# Antibody Fv variants against a YlxR domain-containing protein

The binder, an antibody Fv, covers an arginine-rich surface on a YlxR domain-containing protein from Actinomycetes. One part of this surface consists of short strands and the loop between them, and the other is a largely helical stretch that runs out into a loop.

Target sequence: MQPRDPSRDVGAPAPASQEPVRTCVGCRGRASRSVLVRVVQVDGRAVVDEHRRMPGRGAWLHPDPACLAQALKRRALPRALRVSELDVAGLAVG

Starting heavy and light variable domains: VH: QVQLVQSGAEVKKPGASVKVSCKASGYTFTEYDIHWVRQAPGQGLEWIGEIYPGSGSTYYNQKFKNRVTMTRDTSTSTAYMELSRLRSEDTAVYYCARLDNLDDDAIEALGIWGQGTTLTVSS VL: DIQMTQSPSSLSASVGDRVTITCKASQSDSEGLSNYLNWYQQKPGKAPKLLIYAASSLQSGVPSRFSGSGSGTDFTLTISPVQAEDFATYYCQQELDLPWTFGAGTKLELK

The predicted pose of the binder on its target:
């Protein structure tokens, strides 16, 4: 069993001010964005932005299927991406 | 300014239906969930359900399943909650509330509330 | 369903006091409820007002005399010092799982 990743805890000490911190839309834990996956929408379809270069609003997730599952259960991705409808078929992390 | 304005008080007999409106202004209506919460006289708060106005997708507390319908009209930025087969225990104030984004990406909570709509169900 | 138990159901305080209200959840996931625990204030005849989200984060415009703490299933709201406008009913609420549930409320009254 892996050690608990402190980057997933609310209130964990932030890295030095050089690293941007983001909140996972699945578990709502704060983490350095270097350990998170960016998801964007393209023409109403959710895609993983592997190189973090795609334009537009992004949502952040731990690379953990449980975080994606929670985000999908709560239907959080359309709201986080500010779109009316979002196709999440085939979206996977981790 | 962000605002939710609800329809006026209703008096109904048991067995009837009520439809409460919640008109949103000051923001993009289709981008935020609307939740419905009620409060019986002298009692606490009870969650009824939610609608995402962008898609019209809903989720209802199972306690109200088959009696509640939530809809919206995006052309008027108005959410609706209809409760059918009313009983005296449905007497309550009914609130709509917007699920606010308190962290642009992930954290959400009910930050904007309508003024409430009083429903009285009595014979 | 996750049931939220608040205590006390009511308490009396004077302006200037420190008061503490507790909220316990019947269950949580392995990470606890902190990211999903909110506090609301409600005055008679008014809609609830969000005070605290994610257990300890202060909503914009809420005075710093309000604070939230806790982890797992056990949470507290602290008001210090109590002001005249703070006499109201306070509710905790979880949004970890559907249906969302509120505590039964704690009425803070002037002594």
């Amino acid at each position: 069993m892996q050690p608990r990743d402190p980057s997933r805890d609310v209130g964990a000490p932030a890295p030095a001010s050089q690293e941007p911190v983001r909140t996972c839309v699945g578990c709502r834990g704060r983490a350095s964005r270097s350990v998170l996956v960016r998801v964007v929408q393209v023409d109403g379809r959710a895609v993983v932005d592997e190189h973090r270069r795609m334009p537009g609003r992004g949502a952040w997730l731990h690379p953990d299927p449980a975080c994606l599952a929670q985000a999908l259960k709560r239907r959080a991705l359309p709201r986080a991406l500010r779109v009316s409808e979002l196709d999440v078929a085939g979206l996977a992390v981790g | 300014q962000v605002q939710l304005v609800q329809s006026g008080a209703e008096v109904k007999k048991p067995g009837a239906s009520v439809k409460v409106s919640c008109k949103a202004s000051g923001y993009t209506f289709t981008e935020y969930d609307i939740h419905w919460v009620r409060q019986a006289p002298g009692q606490g708060l009870e969650w009824i359900g939610e609608i995402y106005p962008g898609s019209g997708s809903t989720y209802y507390n199972q306690k109200f399943k088959n009696r509640v319908t939530m809809t919206r009209d995006t052309s008027t930025s108005t959410a609706y909650m209809e409760l059918s087969r009313l009983r005296s225990e449905d007497t309550a104030v009914y609130y709509c509330a917007r699920l606010d984004n308190l962290d642009d990406d992930a954290i959400e909570a009910l930050g904007i509330w309508g003024q409430g709509t009083t429903l009285t169900v009595s014979s | 369903d996750i049931q939220m138990t608040q205590s006390p159901s009511s308490l009396s305080a004077s302006v200037g006091d420190r008061v503490t209200i507790t909220c316990k959840a019947s269950q949580s996931d392995s990470e606890g409820l902190s990211n999903y625990l909110n506090w609301y204030q409600q005055k008679p005849g008014k809609a609830p007002k969000l005070l605290i989200y994610a257990a300890s984060s202060l909503q914009s415009g809420v005075p710093s005399r309000f604070s939230g703490s806790g982890s797992g299933t056990d949470f507290t709201l602290t008001i210090s010092p109590v002001q005249a406008e703070d006499f109201a009913t306070y509710y905790c609420q979880q949004e970890l799982d559907l249906p969302w549930t509120f505590g039964a409320g704690t009425k803070l009254e002037l002594k």

All structures and changes in binding described here are computed, and none is measured experimentally. Residues are numbered sequentially along each chain, without an antibody numbering scheme, and binder residues are labelled heavy or light. Each trial is built on and compared with the current lead, initially the starting design.

1. Light N35T replaces a CDR-L1 asparagine that lies against target Val10 and Arg28 and hydrogen-bonds to the backbone of Cys27 and Arg28. The mutation is expected to reduce affinity and is set aside. The variant cannot be placed reliably on the target, so its contacts are unknown. Threonine is still polar, but may be too short to reach the backbone groups that the amide engages.

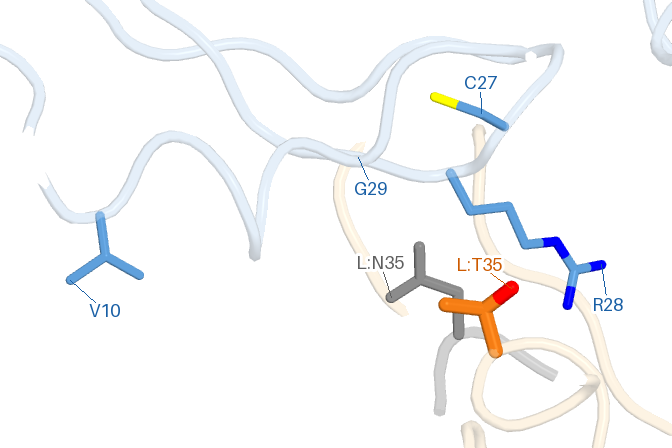
Light N35T near target Val10, Cys27, Arg28 and Gly29, with the old side chain gray, the new one orange and target residues blue. Throughout, dashed lines are the polar contacts of just the one model drawn; a bond that most other predictions lack is treated as absent in the text.

2. Heavy D33G removes a CDR-H1 aspartate that rests against target Arg79 and forms a salt bridge with it. The modelled interaction gets weaker, and the aspartate stays. No dependable binding geometry emerges. Glycine has no side chain to pair with the arginine, which probably explains the loss, though added backbone flexibility could contribute.

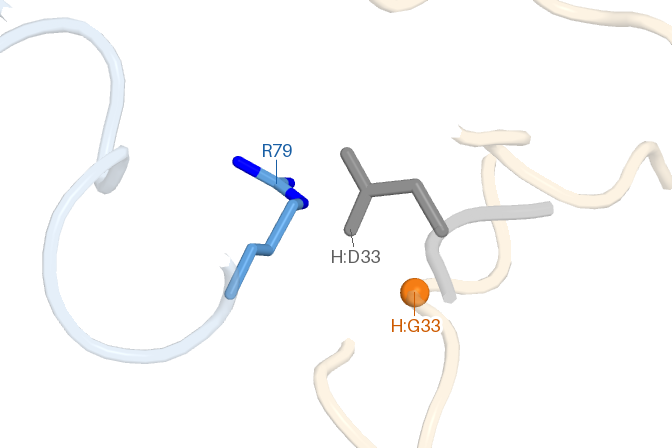
Heavy D33G beside target Arg79.

3. Heavy G54N, D103L and I107L are made together. Heavy Gly54 grazes target Ser84, heavy Asp103 forms a salt bridge with target Arg30, and heavy Ile107 sits against target Thr23 and Arg28. The combination is predicted to be deleterious and is dropped. Its placement is uncertain. Crowding, a lost charge or a changed hydrophobic shape could each be responsible, and the trial does not separate them.

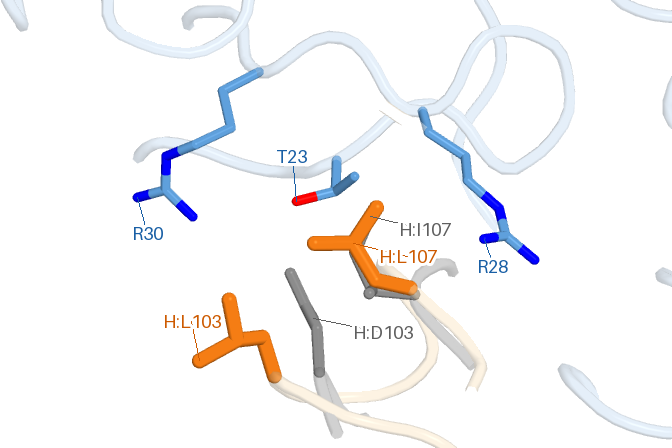
Heavy D103L and I107L, overlaid on the earlier design's pose, with target Thr23, Arg28 and Arg30.

4. Light N35V returns to the asparagine that hydrogen-bonds to the backbone of target Cys27 and Arg28. Valine is predicted to destabilize the complex, so the current lead stands. The new contacts cannot be assigned. Both valine and threonine branch at the beta carbon and lack an amide, suggesting that asparagine's shape and hydrogen bonding suit this stretch of target backbone.

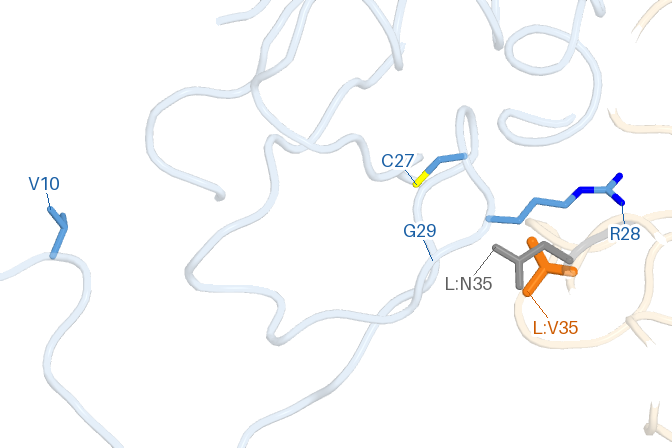
Light N35V with target Val10, Cys27, Arg28 and Gly29.

5. Heavy Y52D changes a CDR-H2 tyrosine that lies across target Pro78, Arg79 and Ser84 and hydrogen-bonds to the Val83 backbone. Predicted affinity falls, and the tyrosine is retained. The model settles on no trustworthy pose. Although a negative charge complements the surface overall, a short aspartate probably cannot replace the ring's broad contact or the hydroxyl's reach.

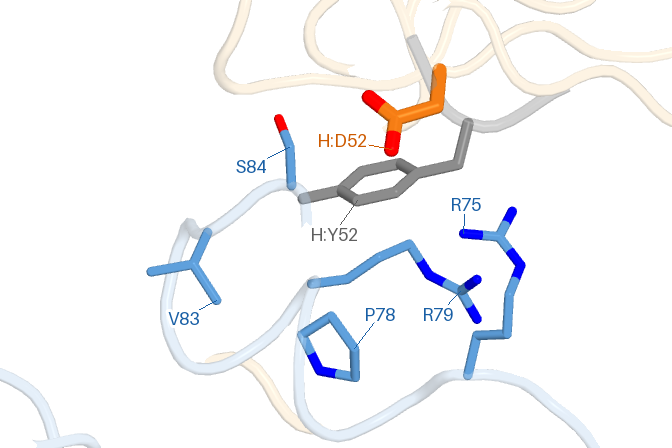
Heavy Y52D among target Arg75, Pro78, Arg79, Val83 and Ser84.

6. Heavy A106G, I107P and E108D alter consecutive CDR-H3 residues. The alanine contacts target Thr23 and Val25, and the isoleucine contacts target Thr23 and Arg28. The glutamate forms salt bridges with target Arg28 and Arg79, while its backbone hydrogen-bonds to Arg28. Together the mutations weaken the modelled interaction, and none is kept. The bound arrangement is unclear. Glycine and proline may reshape the loop, and aspartate shortens the acid's reach, but no single cause is isolated.

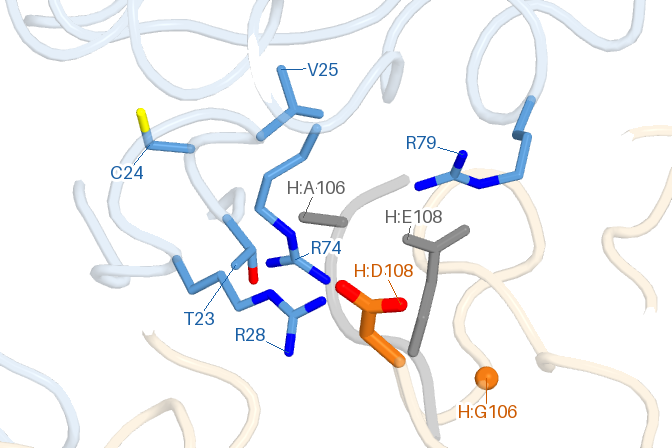
Heavy E108D and A106G, superimposed on the earlier design's pose, with target Thr23, Val25, Arg28 and Arg79.

7. Heavy E108L changes only the glutamate that bridges target Arg28 and Arg79. This is predicted to be deleterious, leaving the starting design as the current lead. No reliable contacts can be read from the variant. Leucine has similar bulk but no charge, so it would probably leave the neighbouring arginines poorly compensated.

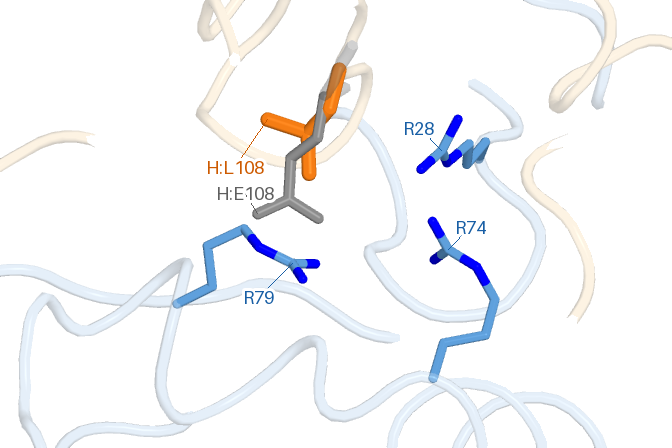
Heavy E108L with target Arg28, Arg74 and Arg79.

8. Heavy S57E replaces a CDR-H2 serine that only brushes target Arg75. The mutation is expected to enhance affinity greatly, and the variant becomes the current lead. The glutamate also makes only marginal contact with Arg75, and the salt bridge from heavy Asp103 to target Arg30 disappears, so the contacts do not explain the gain. Longer-range attraction to the positively charged surface is one possibility.

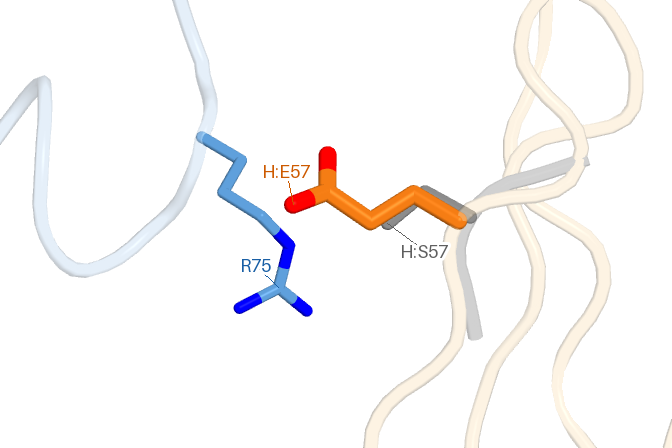
Heavy S57E beside target Arg75.

9. Light Y36F removes the hydroxyl from a CDR-L1 tyrosine that hydrogen-bonds to the backbone of target Gly26 and Cys27 and leans on Arg28. The modelled interaction gets stronger, and the mutation joins heavy S57E in the current lead. Phenylalanine keeps the Arg28 contact and adds target Gln70 and Arg74. Elsewhere, heavy Glu108 loses its salt bridge to target Arg28, and light Asn35 loses hydrogen bonds to target Cys27 and Arg28. Without its hydroxyl, the ring may settle against the helical region well enough to outweigh these polar losses.

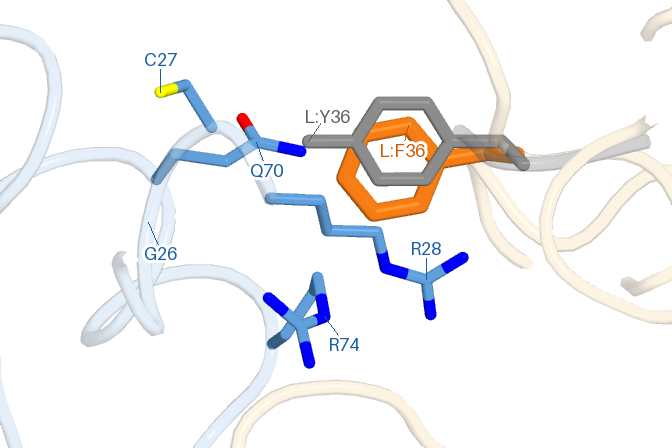
Light Y36F among target Gly26, Cys27, Arg28, Gln70 and Arg74.

10. Heavy N101V replaces a CDR-H3 asparagine that rests against target Arg82. It is predicted to destabilize the complex severely and is not retained. Valine only skims target Arg79 and Arg82. The backbone of heavy Glu108 loses its hydrogen bond to target Arg28, while that of light Asn35 regains one. A purely nonpolar side chain seems a poor match for these arginines.

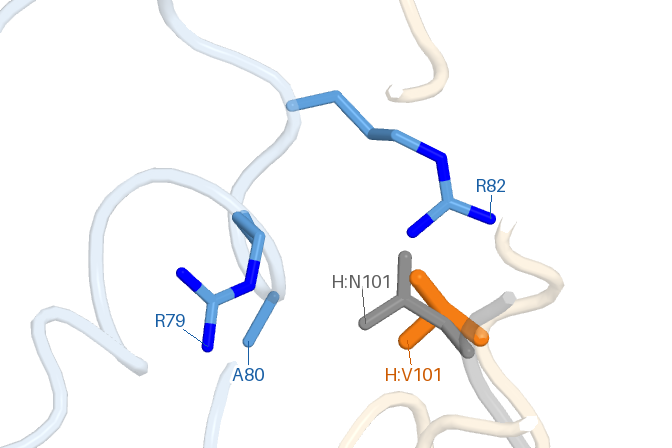
Heavy N101V near target Arg79, Ala80 and Arg82.

11. Heavy N101G removes the same asparagine side chain from beside target Arg82. A large drop in affinity is expected, and the current lead is unchanged. The variant has no well-defined position on the target. Taken with valine, this suggests that the site favors a polar side chain, although glycine might also loosen the loop.

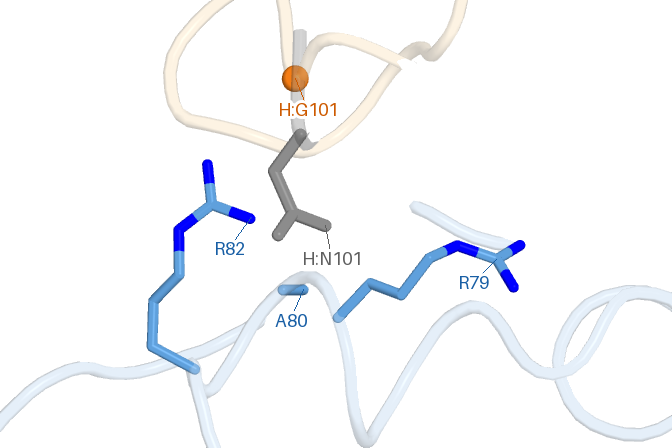
Heavy N101G near target Arg79, Ala80 and Arg82.

12. Heavy N101T is combined with light G32L and L98S. Beforehand, heavy Asn101 contacts target Arg82, light Gly32 has no consistent partner, and light Leu98 grazes target Arg75. The set is predicted to be beneficial, and all three mutations enter the current lead. Heavy Thr101 hydrogen-bonds to target Arg82, light Leu32 lies against target Cys27 and Gln70, and light Ser98 makes no lasting contact. Target Arg28 gains a hydrogen bond with the heavy Ala106 backbone and recovers its salt bridge with heavy Glu108, while light Asn35 again bonds to the target Cys27 backbone. Threonine resembles valine in shape but carries a hydroxyl, which fits a polar preference at heavy position 101. Still, the gain cannot be credited to any one mutation.

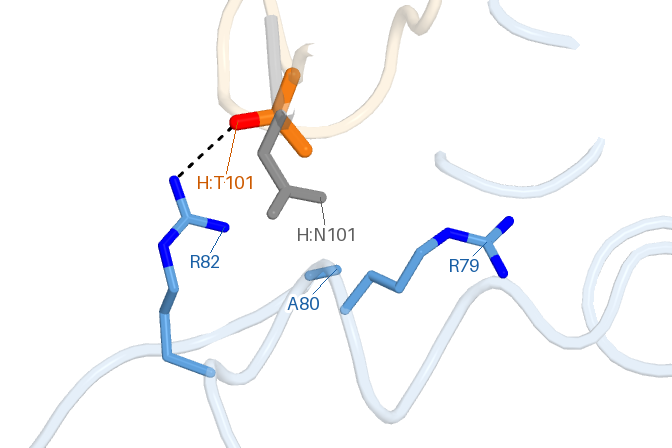
Heavy N101T near target Arg79, Ala80 and Arg82.

13. Heavy Y52W and Y59I accompany light S34L. Heavy Tyr52 covers target Pro78, Arg79 and Ser84 and bonds to the Val83 backbone, heavy Tyr59 contacts target Arg75, and light Ser34 has no regular target contact. The modelled interaction gets weaker, so the set is discarded. Tryptophan keeps target Pro78 and Arg79 but hydrogen-bonds to the Ser84 backbone instead. Heavy Ile59 still meets target Arg75, and light Leu34 remains unengaged. Heavy Glu50 loses its salt bridge to target Arg75, so a disturbed CDR-H2 fit is plausible, though the responsible mutation is unknown.

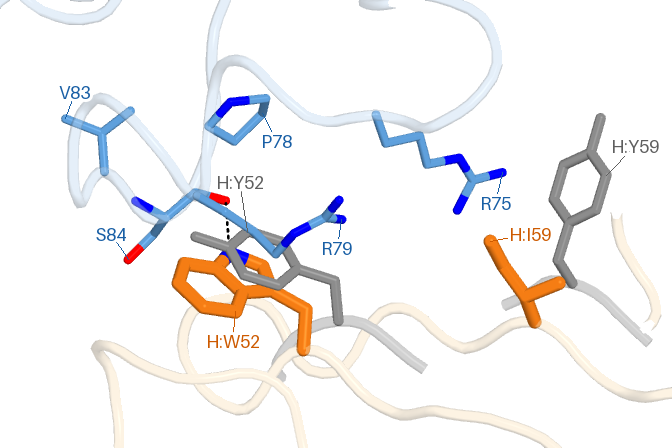
Heavy Y52W and Y59I with target Arg75, Pro78, Arg79, Val83 and Ser84.

14. Light L32Q replaces the leucine lying against target Cys27 and Gln70. The mutation is predicted to be about neutral, and the current lead keeps leucine. Glutamine touches the same residues only lightly. Close hydrophobic packing here therefore appears dispensable and is unlikely, by itself, to account for the gain in trial 12.

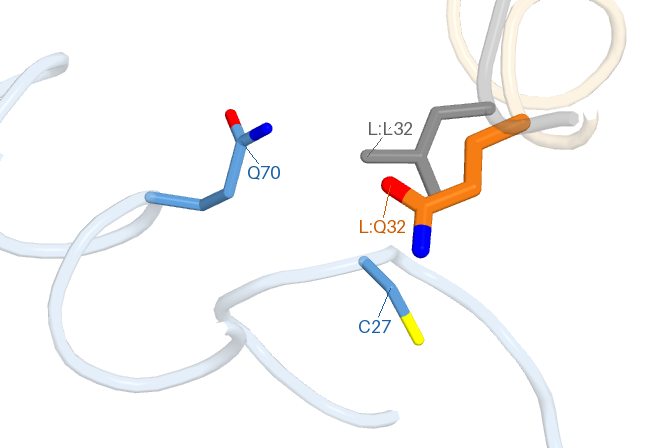
Light L32Q beside target Cys27 and Gln70.

15. Heavy Y52L puts an aliphatic side chain in place of the tyrosine that spans target Pro78, Arg79 and Ser84 and bonds to the Val83 backbone. It is expected to reduce affinity sharply and is not carried forward. Leucine holds no persistent contact with the target. Light Leu32 also loses target Gln70, while the backbone of light Glu95 gains a hydrogen bond to target Arg74. Leucine probably lacks the length, flat face and polar tip that let tyrosine engage this patch.

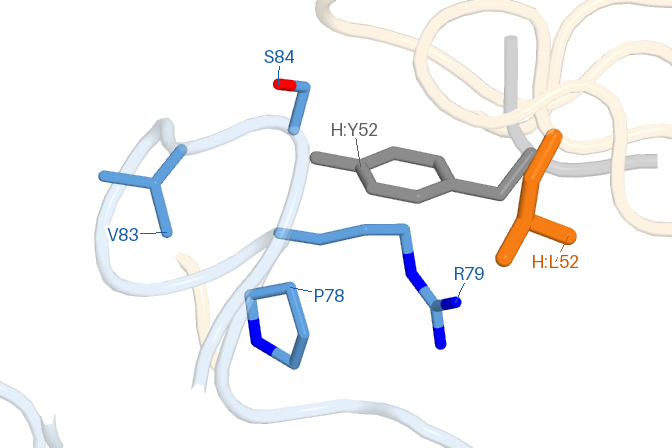
Heavy Y52L with target Pro78, Arg79, Val83 and Ser84.

The best design overall comes from trial 12 and carries heavy S57E and N101T with light G32L, Y36F and L98S. Its modelled interaction is far stronger than that of the starting design, and its interface is predicted with confidence.

Final sequence: VH: QVQLVQSGAEVKKPGASVKVSCKASGYTFTEYDIHWVRQAPGQGLEWIGEIYPGSGETYYNQKFKNRVTMTRDTSTSTAYMELSRLRSEDTAVYYCARLDTLDDDAIEALGIWGQGTTLTVSS VL: DIQMTQSPSSLSASVGDRVTITCKASQSDSELLSNFLNWYQQKPGKAPKLLIYAASSLQSGVPSRFSGSGSGTDFTLTISPVQAEDFATYYCQQELDSPWTFGAGTKLELK

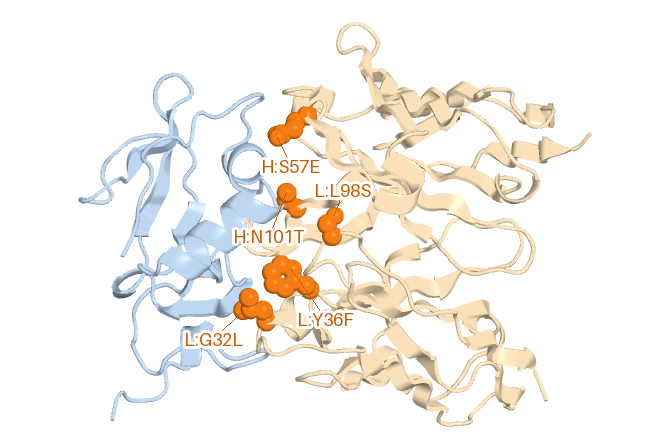
The whole final complex, with the target pale blue, the binder pale orange and side chains that differ from the start as orange spheres.

Against this target, the predictions favor an acidic binding surface. Heavy Asp33 pairs with target Arg79, and heavy Glu108 with target Arg28, Arg74 and Arg79. Removing either charge weakens predicted binding. Glutamate is strongly favored over serine at heavy position 57 despite little direct contact. Further salt bridges, untested by mutation, join heavy Glu50 to target Arg75, heavy Asp105 to target Arg57 and Arg82, light Glu95 to target Arg28, and light Asp97 to target Lys73.

Beyond charge, the predictions favor tyrosine at heavy 52 over target Pro78 and Arg79, asparagine at light 35 along target Cys27 and Arg28, and phenylalanine at light 36. Heavy 101 appears to need a small polar residue, asparagine or threonine, facing target Arg82, whereas light 32 accepts leucine or glutamine. The choices to avoid, as modelled, are aspartate or leucine at heavy 52, valine or glycine at heavy 101, and threonine or valine at light 35. Combined mutations also suggest, less directly, preserving heavy Ala106 and Ile107 where CDR-H3 meets target Thr23, Val25 and Arg28.